The target was a DUF2188 domain-containing protein from an unclassified Sphingomonas.

Target sequence: MGQALYYVVSDDGRWKVRHSGADYPYLTRPMALSAAIDAAHSSGSRGHEAEVLVQDEGGAWHTEWAYGRDPYPPED

Starting nanobody, numbered sequentially along the chain: QVQLQESGGGLVQPGGSLRLSCTASESLSSFIDVGWYRQISGKERELVARIGIARGIKDYSDSVKGRFTITRDNTKNTVYLQMNSLKRGDTAVYYCNAGNFDPDSGENIWGQGTQVTVSS

Here is the predicted structure of the unmutated complex.
């Protein structure tokens, strides 16, 4: 099984989940992140290497949640 | 093929209420989230409210916060939008949308739309 990557993206205060070259809009960061984690969890349950990635203030991408590494539902 | 059917639209006076329903042709658990968009005449379709299916997390546009409530009933494969304190500016075609992040299609699934008209 291949990778399933879900990027949480912010453009001008607008939140999106980017996956497989398509953007899916959300109204807030918590909702975008929640959707990305739920999607990554679903993909991982089907055998994909699934991760949610977010940008820090310096523009670097970091894995915020990964199937098999982090709990579901996420803590906090 | 998954289908979404909206209902509950109609004509209502300002200050009134309507409840929209969006019923899916299969279990809601096949989606990541379900939401409502609207298209005000002459404008692009805009996201109004969205609910995550697994955990019930809800999201609302600023223009409807405090007036609209999105809920789901997994036993009926239905998502609801309770619209209270309706204003003339809420007049639009309301569309149900379900997302599953399907990499093969690259598309979300849309209903046909239901007209909401707020007029005295």
């Amino acid at each position: 099984m291949g990778q399933a990557l879900y990027y949480v993206v912010s453009d001008d205060g607008r939140w999106k989940v980017r996956h497989s070259g398509a953007d899916y809009p959300y109204l807030t960061r918590p909702m975008a992140l929640s959707a990305a984690i739920d999607a990554a969890h679903s993909s991982g349950s089907r055998g994909h290497e699934a991760e949610v990635l977010v940008q820090d203030e310096g523009g670097a991408w970091h894995t915020e949640w990964a199937y098999g590494r982090d709990p579901y539902p996420p803590e906090d | 093929q998954v289908q979404l059917q909206e209902s509950g639209g109609g004509l209502v006076q300002p200050g009134g209420s309507l409840r929209l329903s969006c019923t899916a042709s299969e279990s809601l658990s096949s989606f990541i989230d379900v939401g409502w968009y609207r298209q005000i005449s002459g404008k692009e379709r805009e996201l109004v409210a969205r609910i995550g299916i697994a955990r019930g997390i809800k999201d609302y546009s600023d223009s409807v916060k405090g007036r609209f409530t999105i809920t789901r009933d997994n036993t009926k494969n239905t998502v609801y939008l309770q619209m209270n304190s309706l204003k003339r500016g809420d007049t639009a075609v309301y569309y149900c949308n379900a997302g599953n992040f399907d990499p093969d299609s690259g598309e979300n699934i849309w209903g046909q739309g239901t007209q909401v008209t707020v007029s005295s």

All structures and effects on binding described here were computed, not measured, and each outcome reflects how a model scored the interface.

## Round 1: D59I

Asp59, in the binder's CDR2, hydrogen-bonded to the target's Leu27 and Thr28 backbone and Thr28 side chain, and lay against Met31. The substitution D59I was predicted to be very harmful, so the starting sequence remained the working design. The model could no longer place the binder with confidence. Isoleucine has no side-chain hydrogen-bond acceptor, so the change probably removed an anchor on this target loop.

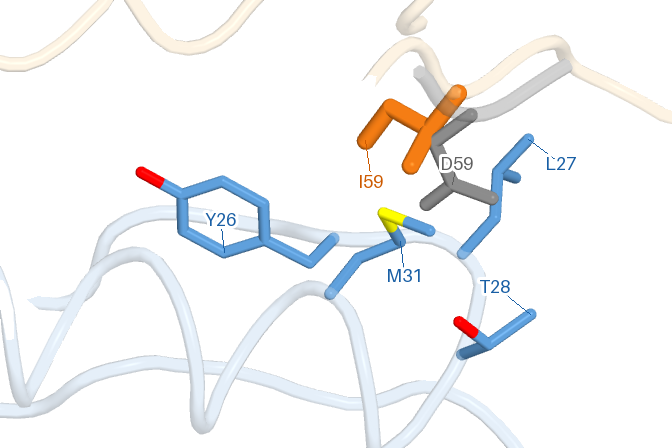
D59I beside the target's Tyr26, Leu27, Thr28 and Met31, with the old side chain gray, the new one orange and target residues blue. Only one of the repeated predictions is pictured each time, with dashes for its possible hydrogen bonds; a bond that most other predictions lack is treated as absent in the text.

## Round 2: G99I

G99I added a side chain in CDR3, where the binder's Gly99 had made no consistent contact. The variant outperformed the starting sequence in silico and became the working design. Ile99 rested against the target's Tyr24. Further along the loop, the binder's Phe101 gained a backbone hydrogen bond to target Tyr6, Asp102 a salt bridge to target Arg46, and Pro103 a contact with target Ser43. Isoleucine probably both covered the aromatic ring and steadied CDR3.

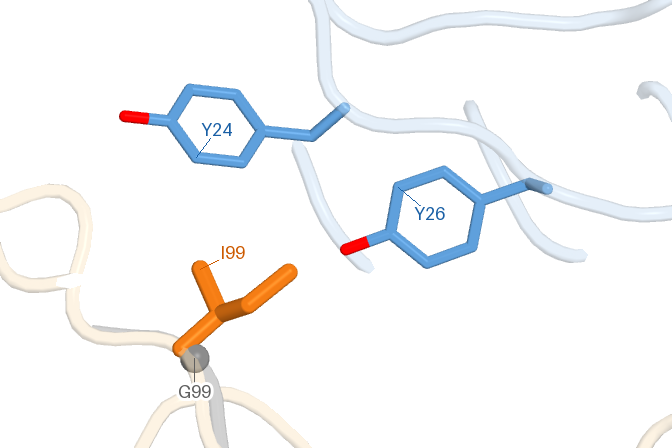
G99I with the target's Tyr24 and Tyr26.

## Round 3: D33E

The binder's Asp33, in CDR1, touched and hydrogen-bonded to the target's Tyr26. Lengthened by one methylene in D33E, it gave a design far inferior by the score, which was set aside. Glu33 kept both interactions, but the binder's framework Leu47 lost Tyr26, and its Asp59 lost the hydrogen bonds to target Thr28. The longer side chain may have pushed the neighboring surfaces out of register.

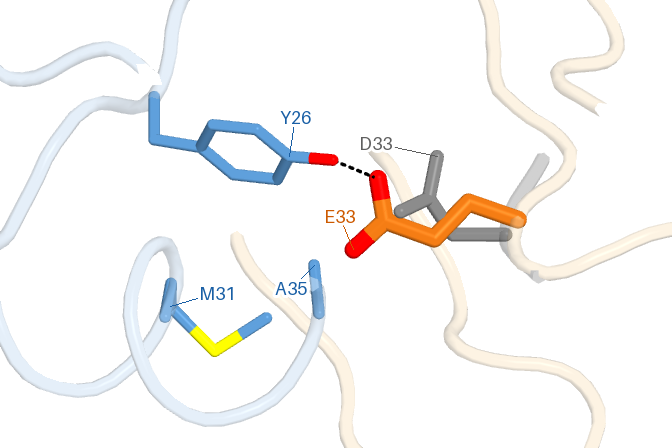
D33E with the target's Tyr26, Met31 and Ala35.

## Round 4: K58R

K58R exchanged one positive side chain for another in CDR2, where the binder's Lys58 only grazed the target's Met31. It was predicted to be harmless but brought no gain, and lysine stayed. Arg58 made no lasting contact, suggesting that this side chain contributed little to the interface.

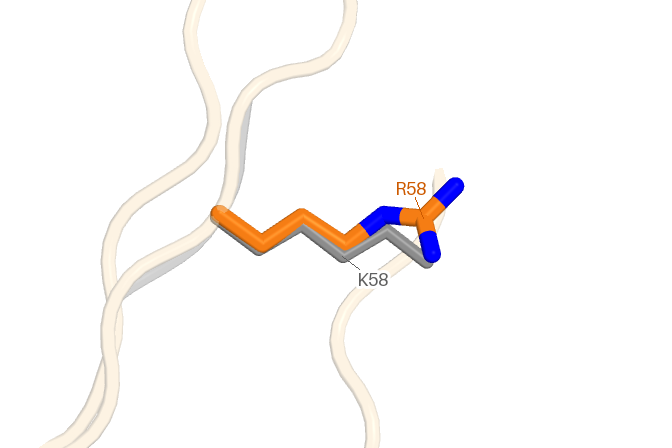
K58R, with no target residue near enough to be drawn.

## Round 5: G52L

Gly52, also in the binder's CDR2, had only a marginal contact with the target's Met31. G52L was predicted to be helpful and was carried forward. Leu52 lay against Met31, Ser34 and Ala35 on the target helix. Filling this largely nonpolar space apparently outweighed the losses: the binder's Ile32 left target Ala35, Arg55 lost its bond to the target's Ser34 side chain, and Asp59 its bond to the Thr28 backbone.

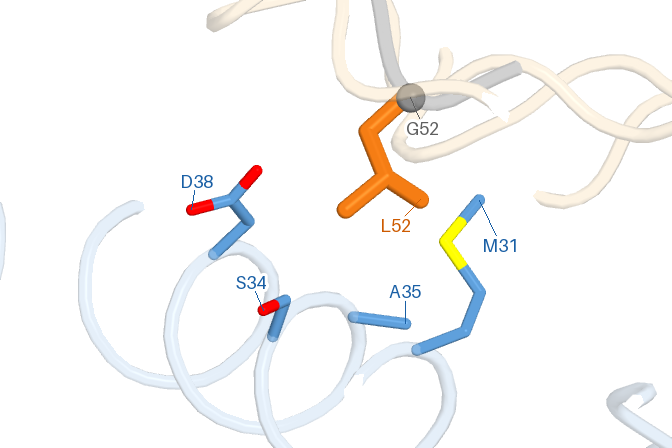
G52L with the target's Met31, Ser34, Ala35 and Asp38.

## Round 6: D33S

D33S shortened and neutralized the binder's Asp33, still hydrogen-bonded to the target's Tyr26. The variant scored level with the working design and was not adopted. Ser33 preserved the bond, while the binder's Ile32 regained target Ala35 and Arg55 lost target Tyr72. A small polar group seemed sufficient here, even without a charge.

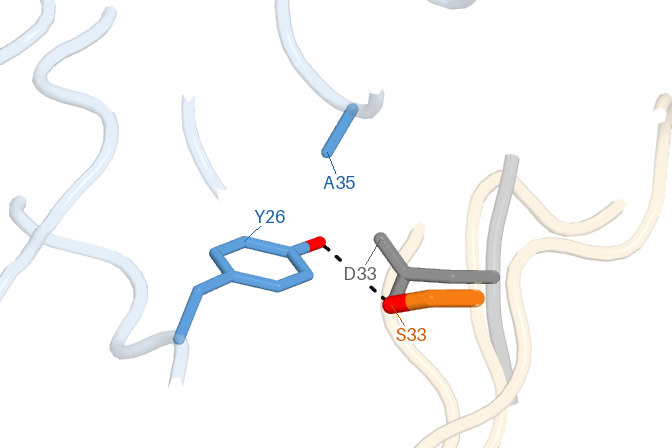
D33S with the target's Tyr26 and Ala35.

## Round 7: S30G, L52G, A54V and I99R

Four binder positions changed together, through S30G, L52G, A54V and I99R. Ser30 in CDR1 had no regular partner, and Ala54 in CDR2 just reached the target's Asp38 and Tyr72. Leu52 covered the target helix, and Ile99 touched target Tyr24.

The combination underperformed badly in silico and was dropped. Arg99 kept Tyr24 and hydrogen-bonded to the target's Pro25 backbone and Tyr26, while Gly30 and Val54 added nothing. Gly52 gave up most of the helix contact, and the binder's Phe101 lost target Val17 and His19. Lost nonpolar packing was a plausible cause, although no single substitution could be blamed.

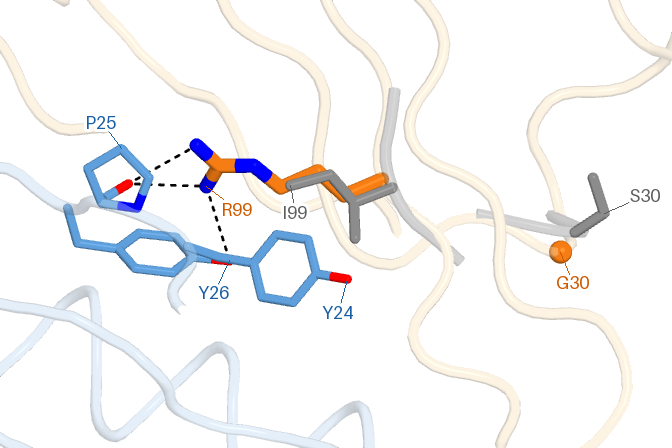
I99R and S30G, with the target's Tyr24, Pro25 and Tyr26.

## Round 8: D33Y

D33Y put an aromatic ring in place of the binder's Asp33, the hydrogen-bond partner of target Tyr26. The prediction was of severe harm, and aspartate was retained. Tyr33 touched Tyr26 without bonding to it. As with glutamate, the binder's Leu47 lost Tyr26 and its Asp59 lost hydrogen bonding to target Thr28. Since serine was tolerated and both larger residues were not, space was probably limiting.

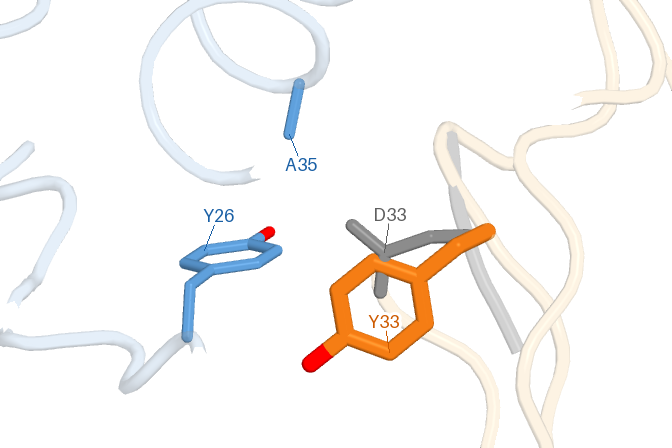
D33Y with the target's Tyr26 and Ala35.

## Round 9: S30G, L52G, K58T and I99R

S30G, L52G and I99R returned, this time with K58T. Of the binder residues replaced, Leu52 and Ile99 contacted the target's helix and Tyr24 respectively, Lys58 skimmed target Met31, and Ser30 had no steady partner.

This variant was inferior by the score and was not kept. Arg99 again bonded to the target's Pro25 backbone, and Thr58 stayed peripheral. Helix contact at position 52 dwindled once more, and the binder's Phe101 lost target Val17. The deficit was smaller than in round 7, but both variants undid the two earlier gains, which may explain their shared decline.

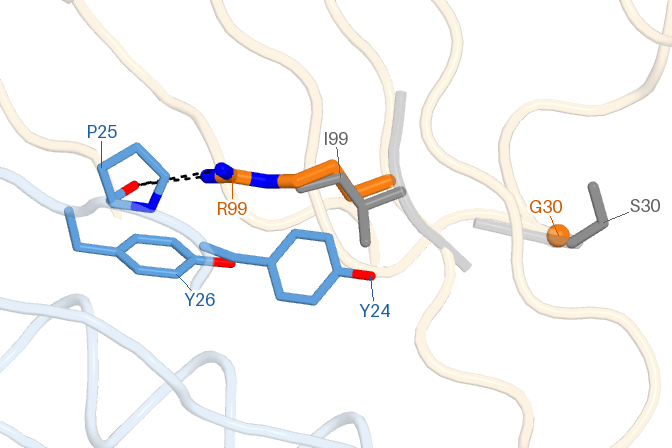
I99R and S30G in this combination, with the target's Tyr24, Pro25 and Tyr26.

## Round 10: D59Y

In the working design, the binder's Asp59 bonded to the target's Thr28 and touched Leu27 and Met31. D59Y underperformed by a wide margin in silico and was discarded. Tyr59 retained only Met31, and the binder's Phe101 lost target His19. Like isoleucine, tyrosine apparently could not stand in for a carboxylate beside Thr28.

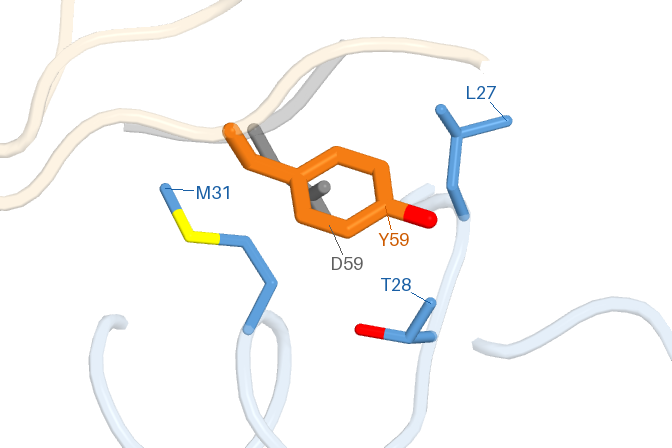
D59Y with the target's Leu27, Thr28 and Met31.

## Round 11: P103E

Pro103, in the binder's CDR3, sat against the target's Ser43 and His48. P103E was predicted to be neutral, so proline stayed. Glu103 hydrogen-bonded to His48, and the neighboring binder backbone gained bonds to target His19 and Ser20. However, the binder's Phe101 lost its backbone bond to target Tyr6 and its contact with Val17. The loop seemed to trade one set of interactions for another of similar worth.

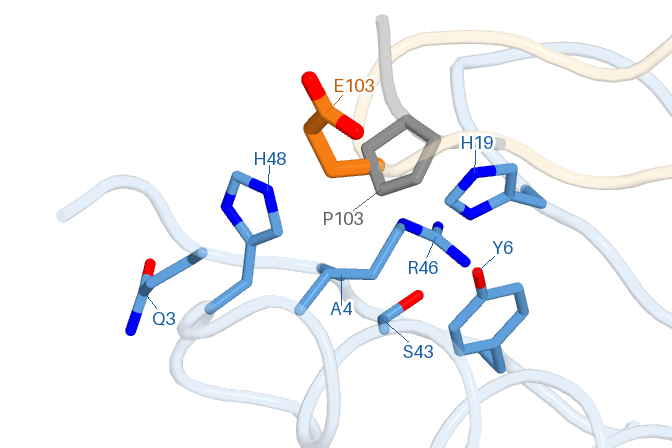
P103E with target residues including His19, Ser43, Arg46 and His48.

## Round 12: L52T

L52T placed a smaller, more polar residue where the binder's Leu52 met the target's Met31, Ser34 and Ala35. By the score it was neither superior nor inferior, and leucine remained. Thr52 held only Met31, but the binder's Ile32 and Ile57 picked up Ala35 and Ser34. A modest side chain against Met31 may have been enough when neighbors covered the rest.

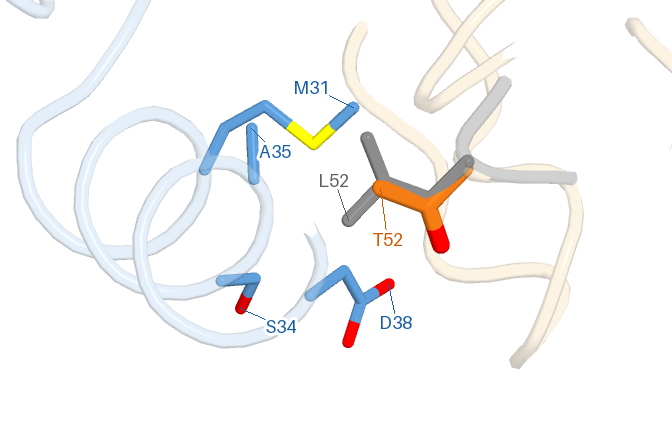
L52T with the target's Met31, Ser34, Ala35 and Asp38.

## Round 13: I32S, D33E, I51R and D59P

This round combined I32S and D33E in CDR1 with I51R and D59P in CDR2. The binder's Ile32 had touched target Asp38 and Ala39, and Ile51 had brushed Met31. Its Asp33 and Asp59 had bonded to target Tyr26 and Thr28 respectively.

The set was predicted to be highly harmful and was rejected. No reliable binding arrangement emerged, so there were no new contacts to interpret. D33E and removal of the position 59 carboxylate had each been costly alone, making them likely contributors.

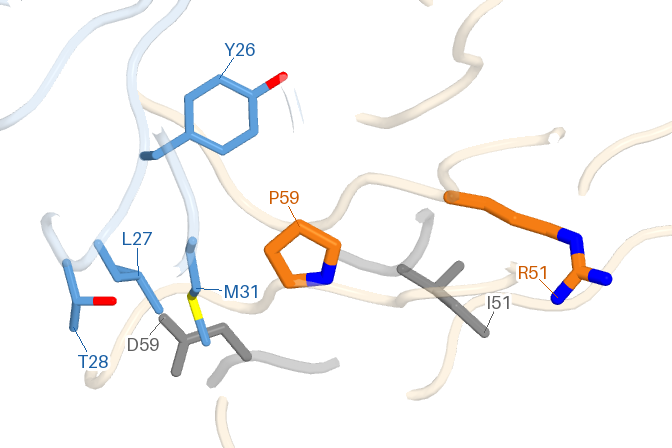
D59P and I51R, with the target's Tyr26, Leu27, Thr28 and Met31.

## Round 14: N108R

The binder's Asn108, late in CDR3, lay against the target's Tyr24. N108R matched the working design in silico without displacing it. Arg108 kept Tyr24 and bonded to the target's Asp23 backbone. The CDR3 backbone gained bonds to target His19 and Arg46, while the binder's Phe101 lost its bond to target Tyr6 and its contact with Val17. These changes probably offset each other.

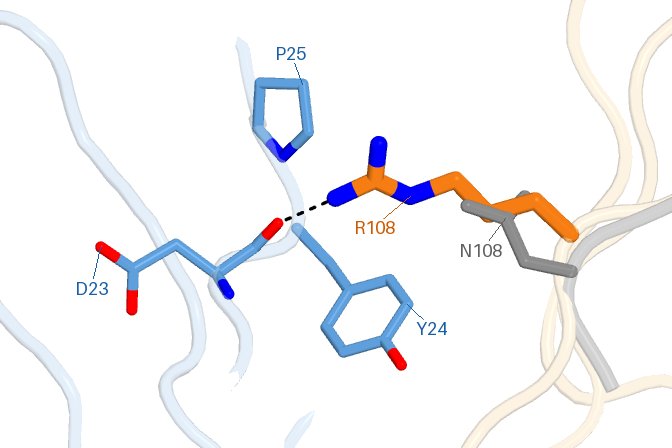
N108R with the target's Asp23, Tyr24 and Pro25.

## Round 15: D102P

D102P replaced the binder's Asp102, which formed a salt bridge with the target's Arg46. The substitution was predicted to be harmless, though no improvement, and was not taken up. Pro102 instead made a backbone hydrogen bond to target His19. The salt bridge therefore appeared dispensable, perhaps because the backbone contact compensated.

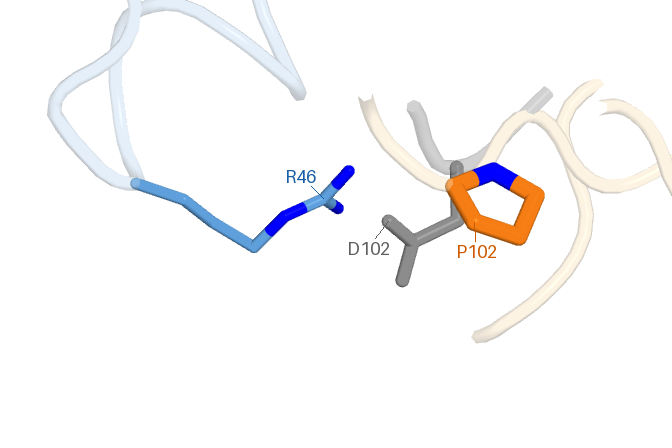
D102P with the target's Arg46.

## Round 16: I32N, D33S, N100R and N108E

I32N and D33S in CDR1 were paired with N100R and N108E in CDR3. Beforehand, the binder's Ile32 touched target Asp38 and Ala39, Asp33 bonded to target Tyr26, Asn100 had no stable contact, and Asn108 met target Tyr24.

Together they proved superior by the score and gave the new working design. Asn32 hydrogen-bonded to Tyr26 and the target's Ala35 backbone, while Ser33 now scarcely reached Tyr26. Arg100 found no steady partner, and Glu108 stayed against Tyr24. The binder's Leu52 and Ile99 also gained Tyr26, and its Ala54 settled against Asp38. Closer enclosure of Tyr26 may explain the gain, but the credit could not be divided, and D33S alone had been neutral.

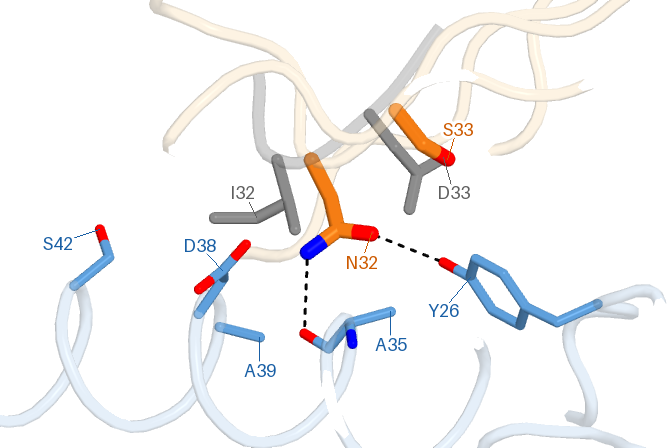
I32N and D33S, with the target's Tyr26, Ala35, Asp38, Ala39 and Ser42.

## Round 17: D104R

D104R reversed the charge of the binder's Asp104, a CDR3 residue whose backbone bonded to the target's Ser20. The score was essentially unchanged, and aspartate stayed. Arg104 made the same backbone bond, which probably explained why the side chain mattered so little.

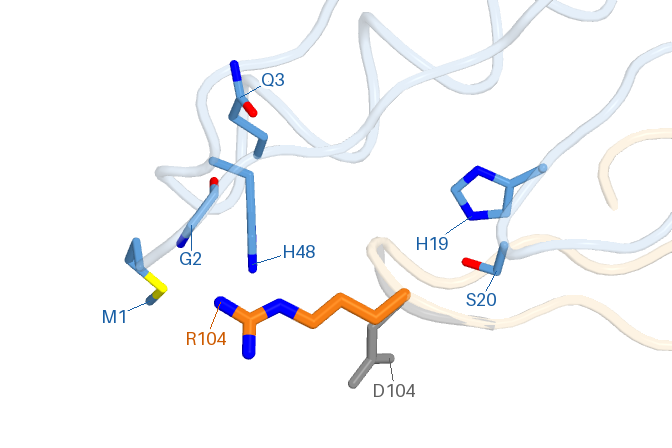
D104R with target residues including Gln3, His19, Ser20 and His48.

## Round 18: D59E

D59E lengthened the binder's Asp59, which bonded to the target's Thr28 and touched Leu27 and Met31. The variant performed on a par with the working design in silico and was not adopted. Glu59 kept those contacts and added bonds to the target's Leu27 and Thr28 backbone. Set beside isoleucine and tyrosine, this suggested that the carboxylate mattered more than its exact reach.

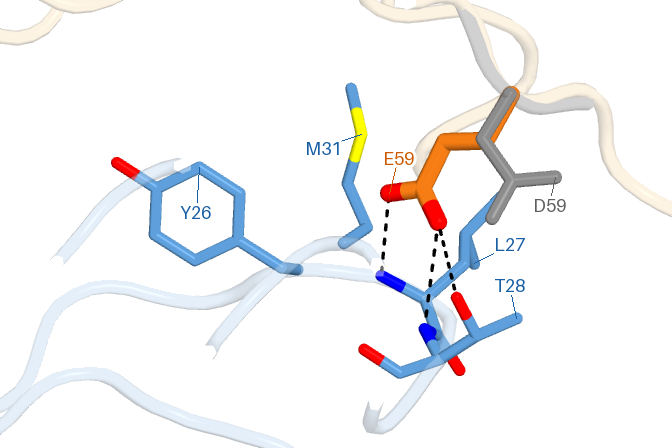
D59E with the target's Tyr26, Leu27, Thr28 and Met31.

## The final design

The best design came from round 16 and carried I32N, D33S, G52L, G99I, N100R and N108E. It far outperformed the starting nanobody in silico, and its interface was predicted with confidence.

Final sequence: QVQLQESGGGLVQPGGSLRLSCTASESLSSFNSVGWYRQISGKERELVARILIARGIKDYSDSVKGRFTITRDNTKNTVYLQMNSLKRGDTAVYYCNAIRFDPDSGEEIWGQGTQVTVSS

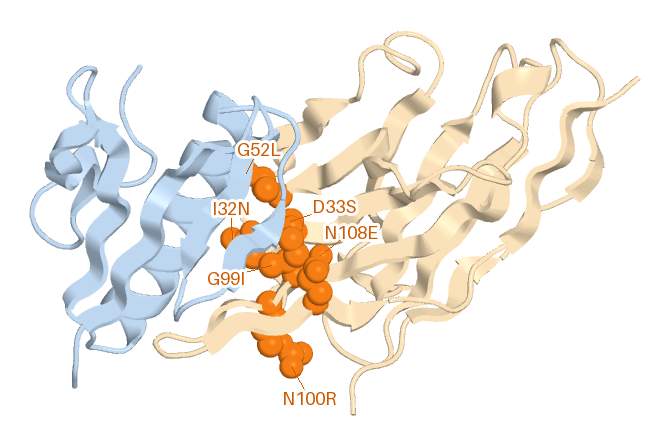
The final complex, with the target pale blue, the binder pale orange and side chains that differ from the start as orange spheres.

## What the predictions favored

The predictions favored a binder that surrounded the target's Tyr26 and gripped the adjoining loop, helix and strand. Binder position 59 called for a carboxylate, aspartate or glutamate, facing target Thr28. Position 33 needed a small polar residue, and asparagine at 32 supplied hydrogen bonds in the best combination. Leucine or threonine at 52 suited target Met31, and isoleucine at 99 suited target Tyr24.

The binder's Leu47 and Arg50 also flanked target Tyr26, its Arg55 paired with target Asp38, and its Phe101 lay among target Tyr6, Val17, His19, Tyr24 and Ala39. None of these was varied, so their importance was inferred from contacts alone. Binder positions 58, 102 to 104 and 108 tolerated the single substitutions tried.

The changes to avoid were larger residues at 33, loss of the carboxylate at 59, and glycine at 52. Arginine at 99 was suspect, although it was never tested alone. Extra hydrogen bonds did not by themselves improve predicted binding, especially when packing was lost elsewhere.